Editing a nanobody against an FMN-binding domain protein

The starting design is a nanobody of 123 residues, modelled against an FMN-binding domain-containing protein from Gammaproteobacteria. It rests mainly on the target's loops, which it meets with CDR3, CDR2 and part of its framework.

Target sequence: MRLIIARGPWVRYWMQGDTTAWVLDEIGKEQPITMALAIGASGVKSIQVLEYRESRGGEIQYPFFTQQFDHAVLEQSNNKLKLDRNIDGITGATLSVRAMTKVAKVALYLHSKVMEAKLGNLARQS

Starting nanobody: QVQLVESGGGLVQAGGSLRLSCAASESISSLNHVGWFRQAPGPEREFVATIRVASGRTYYRNSVKGRFTISRDNAKNTVYLQMNNMKPEDTAVYYCAANRGNFLDSESDVHYWGQGTQVTVSS

Predicted starting complex, target first:
């Protein structure tokens, strides 16, 4: 288990080769949604909701929704980082959709920082 | 069973170029991904590049972006890795890899491996 500083407390992650795994919380409407993400060189590999704590919006847990993130990567547009695709929302789950989208962007960003650090460490050691 | 046969490995000077080929025993269109991994002394096999067969979209490890290009020729049932501006750290055994899964960017994603071809970059 490895740690990286994000904005605020340390973030735990796992790494094997060029793949990272993250467990991140993000508030949907009022309660945190706990999500696990795997990120590889081709972008988002999986998102799983580990804990959903509200009565509405839980449809984000199902593959028909989460598969939209498969292969997603970050793009820079007008000094903003965004996903390279639009995520179709779910009626009645707007805040949960927004939370998952934000967590995907955070995981992709953190992955890029881990990969940058990995490359720098290999160059210093060789 | 899909057989993958690499060719084109060898010795190259730093800054030089080399093109690897991977011939598949079945049509590439029957696969979801074809790509390249490499193994240097010490580290495990690491991802280099992949092409999604249906879309033609390509993905690269960060350290080879801009220097390596993966491409395919469906008529010849062959995938290529063009390696330019080569560096000593590119020295490794290069393996063609393929699968019928959703992703090919880690060793655990691979369904079919080639036998490998040695690439050596001298300074």
């Amino acid at each position: 288990m490895r740690l990286i500083i994000a904005r605020g407390p340390w973030v735990r992650y796992w790494m094997q080769g060029d793949t990272t795994a993250w467990v991140l919380d993000e508030i949907g409407k009022e309660q945190p949604i706990t999500m696990a993400l795997a990120i590889g060189a081709s972008g988002v590999k999986s998102i799983q909701v580990l804990e959903y704590r509200e009565s509405r919006g839980g449809e984000i847990q199902y593959p028909f929704f989460t598969q939209q993130f498969d292969h997603a990567v970050l793009e820079q547009s007008n000094n903003k980082l965004k996903l390279d695709r639009n995520i179709d929302g779910i009626t009645g789950a707007t805040l949960s959709v927004r939370a998952m989208t934000k967590v995907a962007k955070v995981a992709l960003y953190l992955h890029s920082k881990v990969m940058e650090a990995k490359l720098g460490n290999l160059a210093r050691q060789s | 069973q899909v057989q993958l046969v690499e060719s084109g490995g060898g010795l190259v000077q730093a800054g030089g170029s080399l093109r690897l080929s991977c011939a598949a025993s079945e049509s590439i269109s029957s696969l979801n991904h074809v790509g390249w991994f490499r193994q240097a002394p010490g580290p495990e096999r690491e991802f280099v590049a992949t092409i999604r067969v249906a879309s033609g979209r390509t993905y690269y490890r960060n350290s080879v972006k801009g220097r390596f290009t993966i491409s395919r020729d469906n008529a010849k049932n062959t995938v290529y890795l063009q390696m330019n501006n080569m560096k000593p750290e590119d020295t490794a055994v290069y393996y063609c890899a393929a699968n019928r899964g959703n992703f090919l960017d880690s060793e655990s994603d691979v369904h079919y491996w080639g036998q490998g071809t040695q690439v050596t970059v001298s300074s």

Residues are numbered sequentially along each chain, not by an antibody scheme. All structures are computed, and the effect of each edit is inferred from prediction rather than measured.

In CDR3, Asn102 makes a backbone hydrogen bond with the target's His71, and Phe103 lies against the target's Val44, Lys45, Asp70 and His71. Asp105 meets the target loop running from Gly40 to Ser42, and both it and Asp109 form salt bridges with Lys45, on a target strand.

In CDR2, Arg52 touches the target's His71, Tyr59 touches Ser42, and Arg57 pairs with Asp84, close to the like charge of the target's Arg85. From the framework, Phe47 rests on the target's Ala41 and Arg61 forms a salt bridge with Asp18. Each trial is compared with the best design so far, called the reference, which at first is this one.

The first trial makes the CDR3 edit F103Y, and computed binding goes down. Tyrosine keeps the phenylalanine's contacts with the target's Lys45, Asp70 and His71, and adds hydrogen bonds to Asp70 and the backbone of Lys45, but it loses Val44. The new bonds apparently do not repay the lost nonpolar contact or the cost of taking a hydroxyl out of water. Phe103 stays.

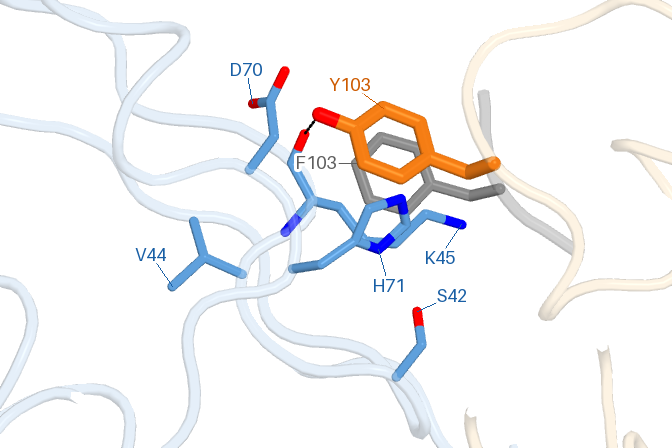
F103Y beside the target's Val44, Lys45, Asp70 and His71, with the old side chain gray, the new one orange and target residues blue. Throughout, dashed lines are the polar contacts of just the one model drawn; a bond that most other predictions lack is treated as absent in the text.

The edit D105V, also in CDR3, brings a large predicted loss. In the reference, the aspartate lies against the target's Gly40 and Lys45, pairs with the lysine's charge, and hydrogen-bonds to Ser42 and to the backbone of Ala41 and Ser42. Valine's side chain can make none of these polar interactions, a likely reason that the model finds no reliable placement for the variant.

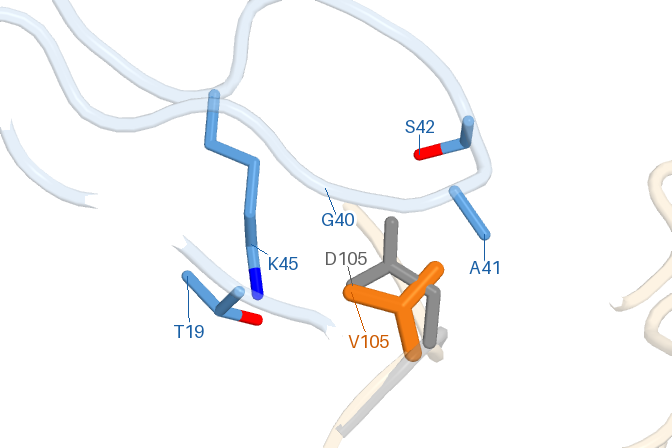
D105V overlaid on the reference pose, near the target's Gly40, Ala41, Ser42 and Lys45.

With Y59Q in CDR2, the design comes out behind in the prediction. The tyrosine touches the target's Ser42, whereas glutamine touches both Ala41 and Ser42, so the contacts alone do not explain the loss. Possibly a rigid, flat ring supports this loop better than a flexible amide does. The tyrosine is kept.

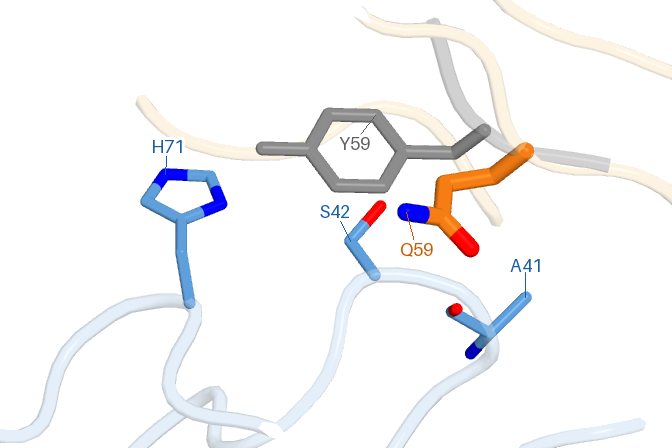
Y59Q with the target's Ala41, Ser42 and His71.

The next trial, S106H in CDR3, is predicted to be deleterious. The serine only grazes the target's Thr19 and Lys45, and the larger histidine merely brushes Gln16 instead. Such marginal contacts give no clear reason for the result, and the reference keeps Ser106.

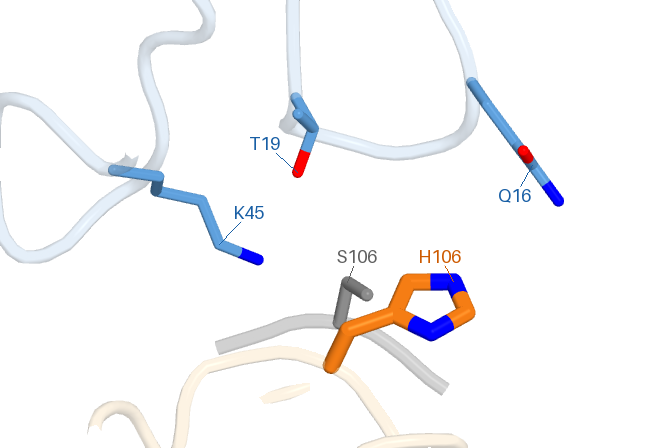
S106H with the target's Gln16, Thr19 and Lys45.

D105A makes the nanobody far less likely to bind, by the model. Alanine cuts the side chain back to a methyl group, removing the carboxylate that engages the target's Ala41, Ser42 and Lys45, and no dependable pose emerges. Since alanine is too small to crowd the site, the loss suggests that the aspartate contributes something of its own.

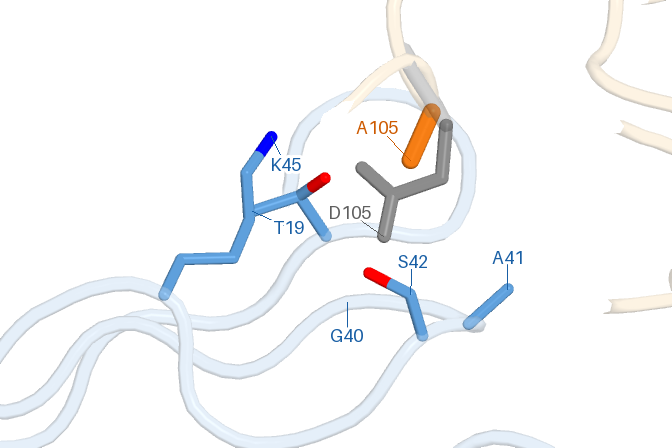
D105A superimposed on the reference pose, with the target's Gly40, Ala41, Ser42 and Lys45.

After D105F, computed binding falls steeply. The model cannot settle on a position for the nanobody, so there are no new contacts to interpret. A phenyl ring offers plenty of surface, but it is probably a poor replacement for aspartate beside backbone amides and a serine hydroxyl that need hydrogen-bond partners.

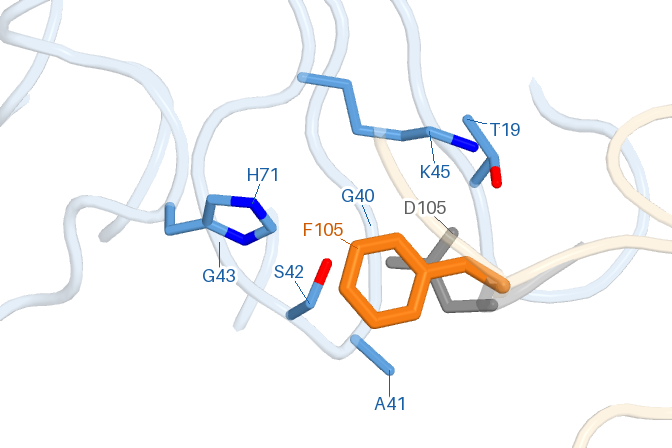
D105F placed on the reference pose, beside the target's Gly40 to Gly43, Lys45 and His71.

The edit F103L comes out far behind in the prediction. Leucine is hydrophobic like phenylalanine, yet the variant has no trustworthy pose. Together with the milder loss for tyrosine, this suggests that the patch formed by the target's Val44, Lys45, Asp70 and His71 suits the size and flatness of an aromatic ring, preferably one without a hydroxyl.

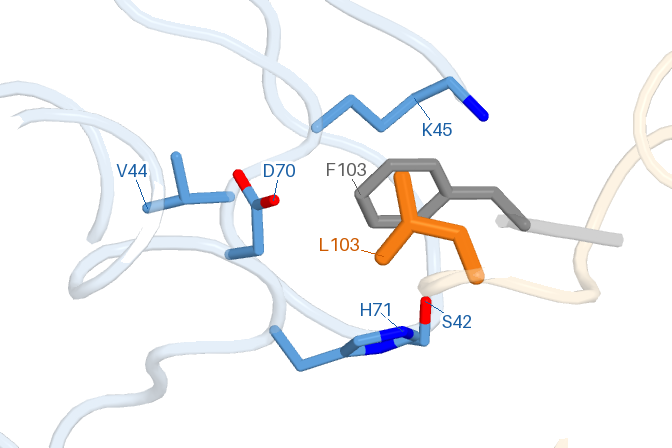
F103L with the target's Val44, Lys45, Asp70 and His71.

In the next trial, D109E in CDR3 gives a predicted gain. The residue forms a salt bridge with the target's Lys45 both before and after, so no new partner accounts for the change. Glutamate is longer by one methylene group and may reach the lysine with less strain. The design carrying Glu109 becomes the reference.

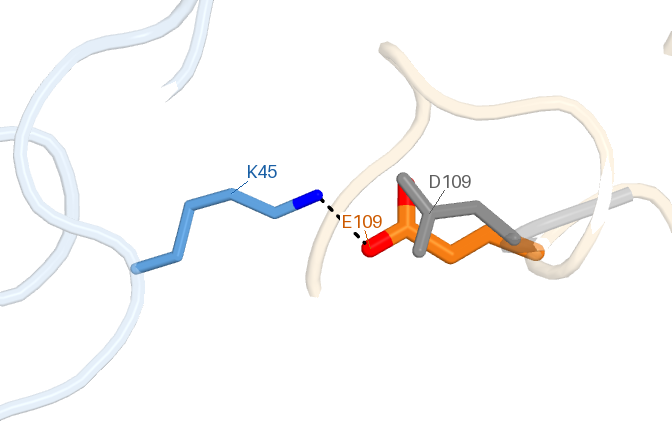
D109E and the target's Lys45.

D105N, made on this new reference, is predicted to be strongly deleterious. Asparagine has nearly the shape of aspartate, but it replaces one oxygen, a hydrogen-bond acceptor, with a donor group and carries no charge. The variant cannot be placed with any certainty. Size and polarity therefore seem insufficient beside the target's Ala41 and Ser42, which points to the carboxylate itself.

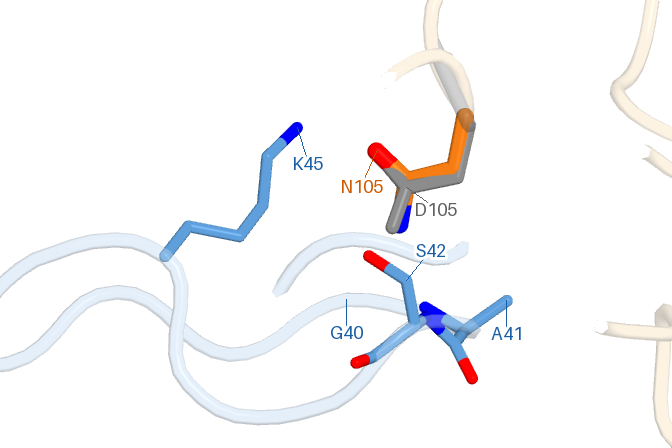
D105N overlaid on the reference pose, with the target's Gly40, Ala41, Ser42 and Lys45.

Computed binding goes down with the CDR3 edit N102S. In the current reference, the asparagine hydrogen-bonds to the target's Asp70 as well as making its backbone bond with His71. Serine holds no lasting contact with the target. Its shorter side chain may fall short of Asp70 and leave this part of CDR3 less firmly positioned, so Asn102 remains.

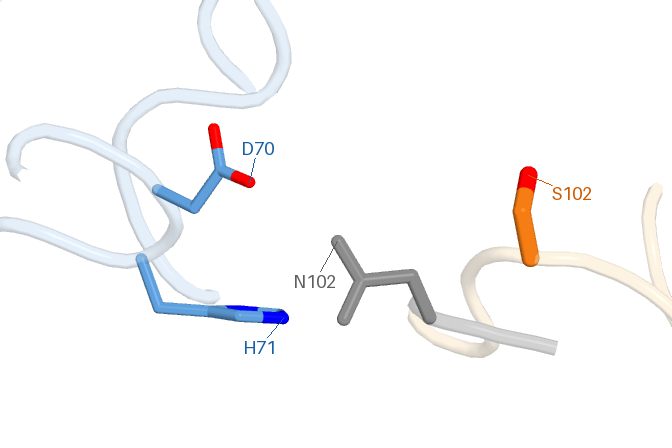
N102S beside the target's Asp70 and His71.

The trial of D105Y ends in a large predicted loss. Tyrosine can form hydrogen bonds, but its hydroxyl is neutral and sits at the far end of a bulky ring. It is unlikely to reproduce the aspartate's bonds to the target's Ala41 and Ser42, and the model offers no convincing arrangement of the complex.

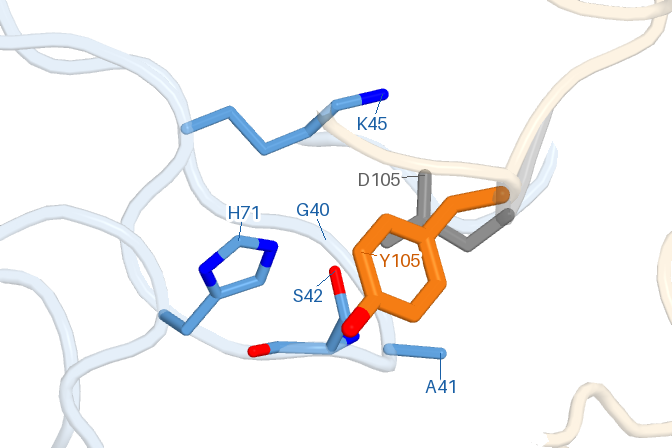
D105Y superimposed on the reference pose, near the target's Gly40, Ala41, Ser42, Lys45 and His71.

With R57K in CDR2, the nanobody is much less likely to bind, by the model. The arginine forms a salt bridge with the target's Asp84 despite the nearby Arg85, whereas lysine makes no consistent target contact. Both residues are positive, so charge alone is not enough. Arginine's longer reach and broad guanidinium group probably make the pairing possible.

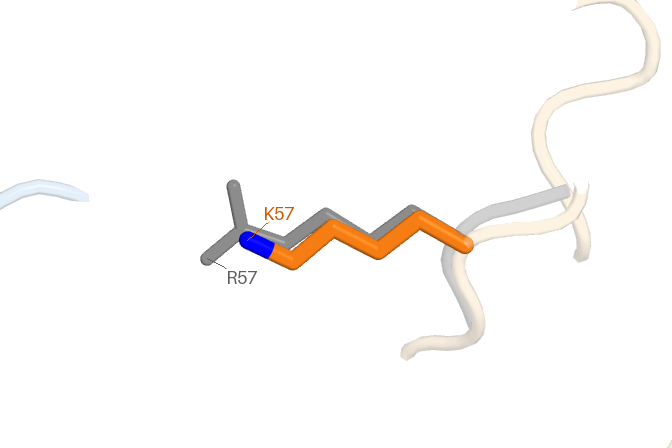
R57K with the reference nanobody laid onto the variant's pose, where no target residue is near enough to draw.

D105I sends computed binding sharply down. Isoleucine, like valine, is branched and nonpolar, and it leaves the complex without a well-defined pose. The added hydrocarbon seems to be no substitute for the aspartate's hydrogen bonds to the target loop at Ala41 and Ser42.

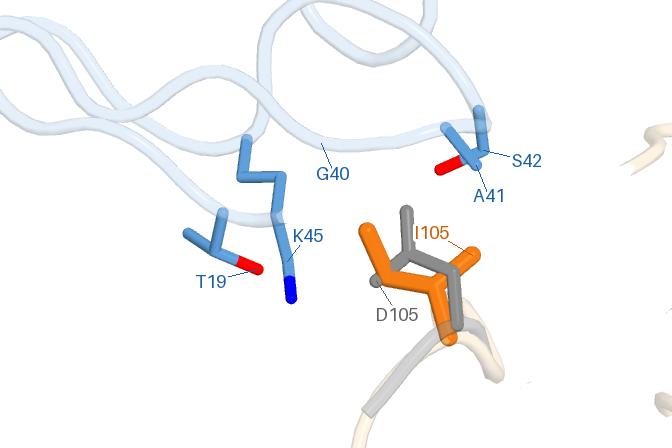
D105I placed on the reference pose, with the target's Gly40, Ala41, Ser42 and Lys45.

The edit R57N falls far behind in the prediction. Short and neutral, asparagine loses the salt bridge with the target's Asp84 and finds no stable partner, and the nanobody shifts. Its Phe47 and Asp105 now press against the target's Ser42 and its Tyr59 against His71, but Asn102 loses its hydrogen bonds with Asp70 and His71. Arg57 thus appears to help hold the whole pose, including contacts made by another CDR, and it is retained.

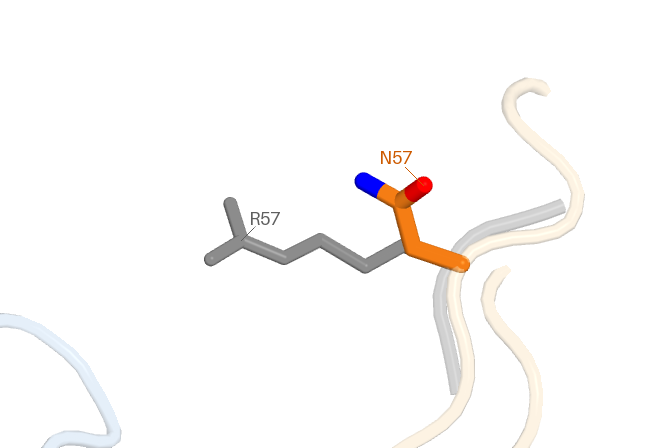
R57N with the reference nanobody laid onto the variant's pose, and no target residue within drawing range.

D105E is predicted to be beneficial. Glutamate preserves the hydrogen bonds to the target's Ser42 and to the backbone of Ala41 and Ser42. It still lies against Gly40 and Lys45 and now also against Ala41, although its salt bridge with Lys45 is gone. The value of a carboxylate here therefore seems to lie more in bonding to the loop than in pairing with the lysine.

The framework contacts change too. The nanobody's Arg61 loses its salt bridge with the target's Asp18, while Asn62 gains a backbone hydrogen bond with Asp18, rests against Met115 on a target helix, and hydrogen-bonds to that residue's backbone. The longer side chain may let the nanobody settle a little differently, though the gain cannot be assigned to any one contact. Glu105 joins Glu109 in the reference.

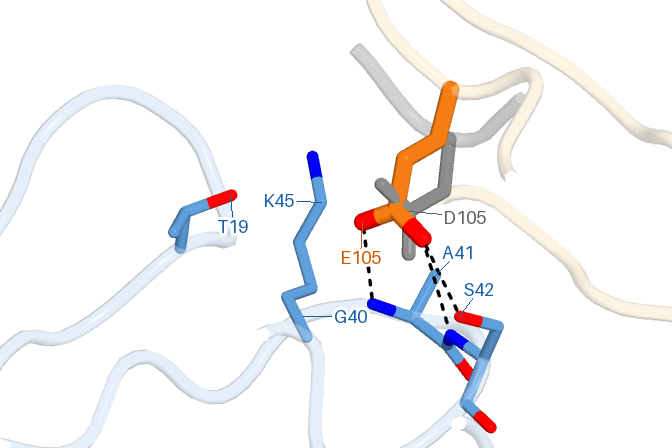
D105E with the target's Thr19, Gly40, Ala41, Ser42 and Lys45.

Y59L produces a large predicted loss. In this reference the tyrosine covers the target's Ala41 and Ser42, and with leucine the model reaches no firm pose. Glutamine also fared worse, though less severely and on an earlier reference. Neither substitute is aromatic, so the ring may be what suits this surface. Tyr59 stays.

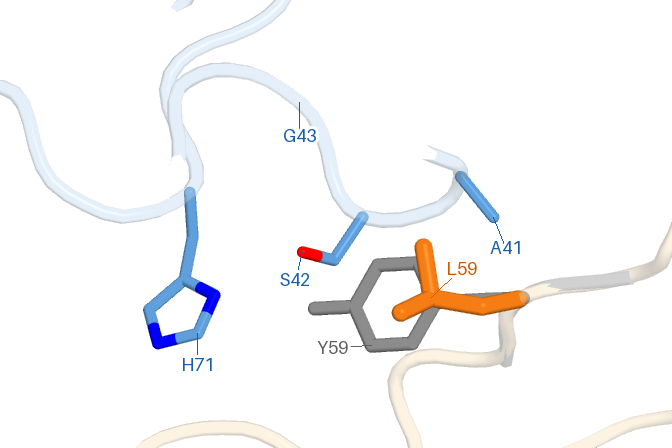
Y59L overlaid on the reference pose, near the target's Ala41, Ser42, Gly43 and His71.

The best design overall carries D109E and D105E. It comes out far ahead of the start in the prediction, and its interface is modelled with confidence.

Final nanobody: QVQLVESGGGLVQAGGSLRLSCAASESISSLNHVGWFRQAPGPEREFVATIRVASGRTYYRNSVKGRFTISRDNAKNTVYLQMNNMKPEDTAVYYCAANRGNFLESESEVHYWGQGTQVTVSS

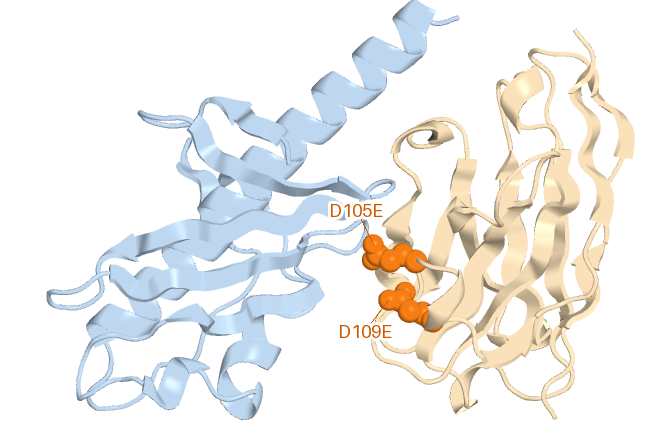
The final complex, with the target pale blue, the nanobody pale orange and the side chains changed by D105E and D109E as orange spheres.

Against this target, the predictions favor a carboxylate at nanobody position 105, hydrogen-bonded to the target loop at Ala41 and Ser42, with glutamate ahead of aspartate. They also favor glutamate at 109 to pair with the target's Lys45, phenylalanine at 103 against Val44, Lys45, Asp70 and His71, and asparagine at 102 to bond with Asp70 and His71. In CDR2 they prefer arginine at 57, reaching the target's Asp84, and tyrosine at 59, covering Ala41 and Ser42. The nanobody's Phe47, Arg52 and Asn62 also touch the target, but their preferences are untested.

The changes most strongly disfavored are uncharged residues at 105, leucine in place of the ring at 59 or 103, and lysine or asparagine at 57. Smaller predicted losses follow glutamine at 59, serine at 102, tyrosine at 103 and histidine at 106. The modelled gains come from keeping the acidic groups at 105 and 109 and giving each a little more reach.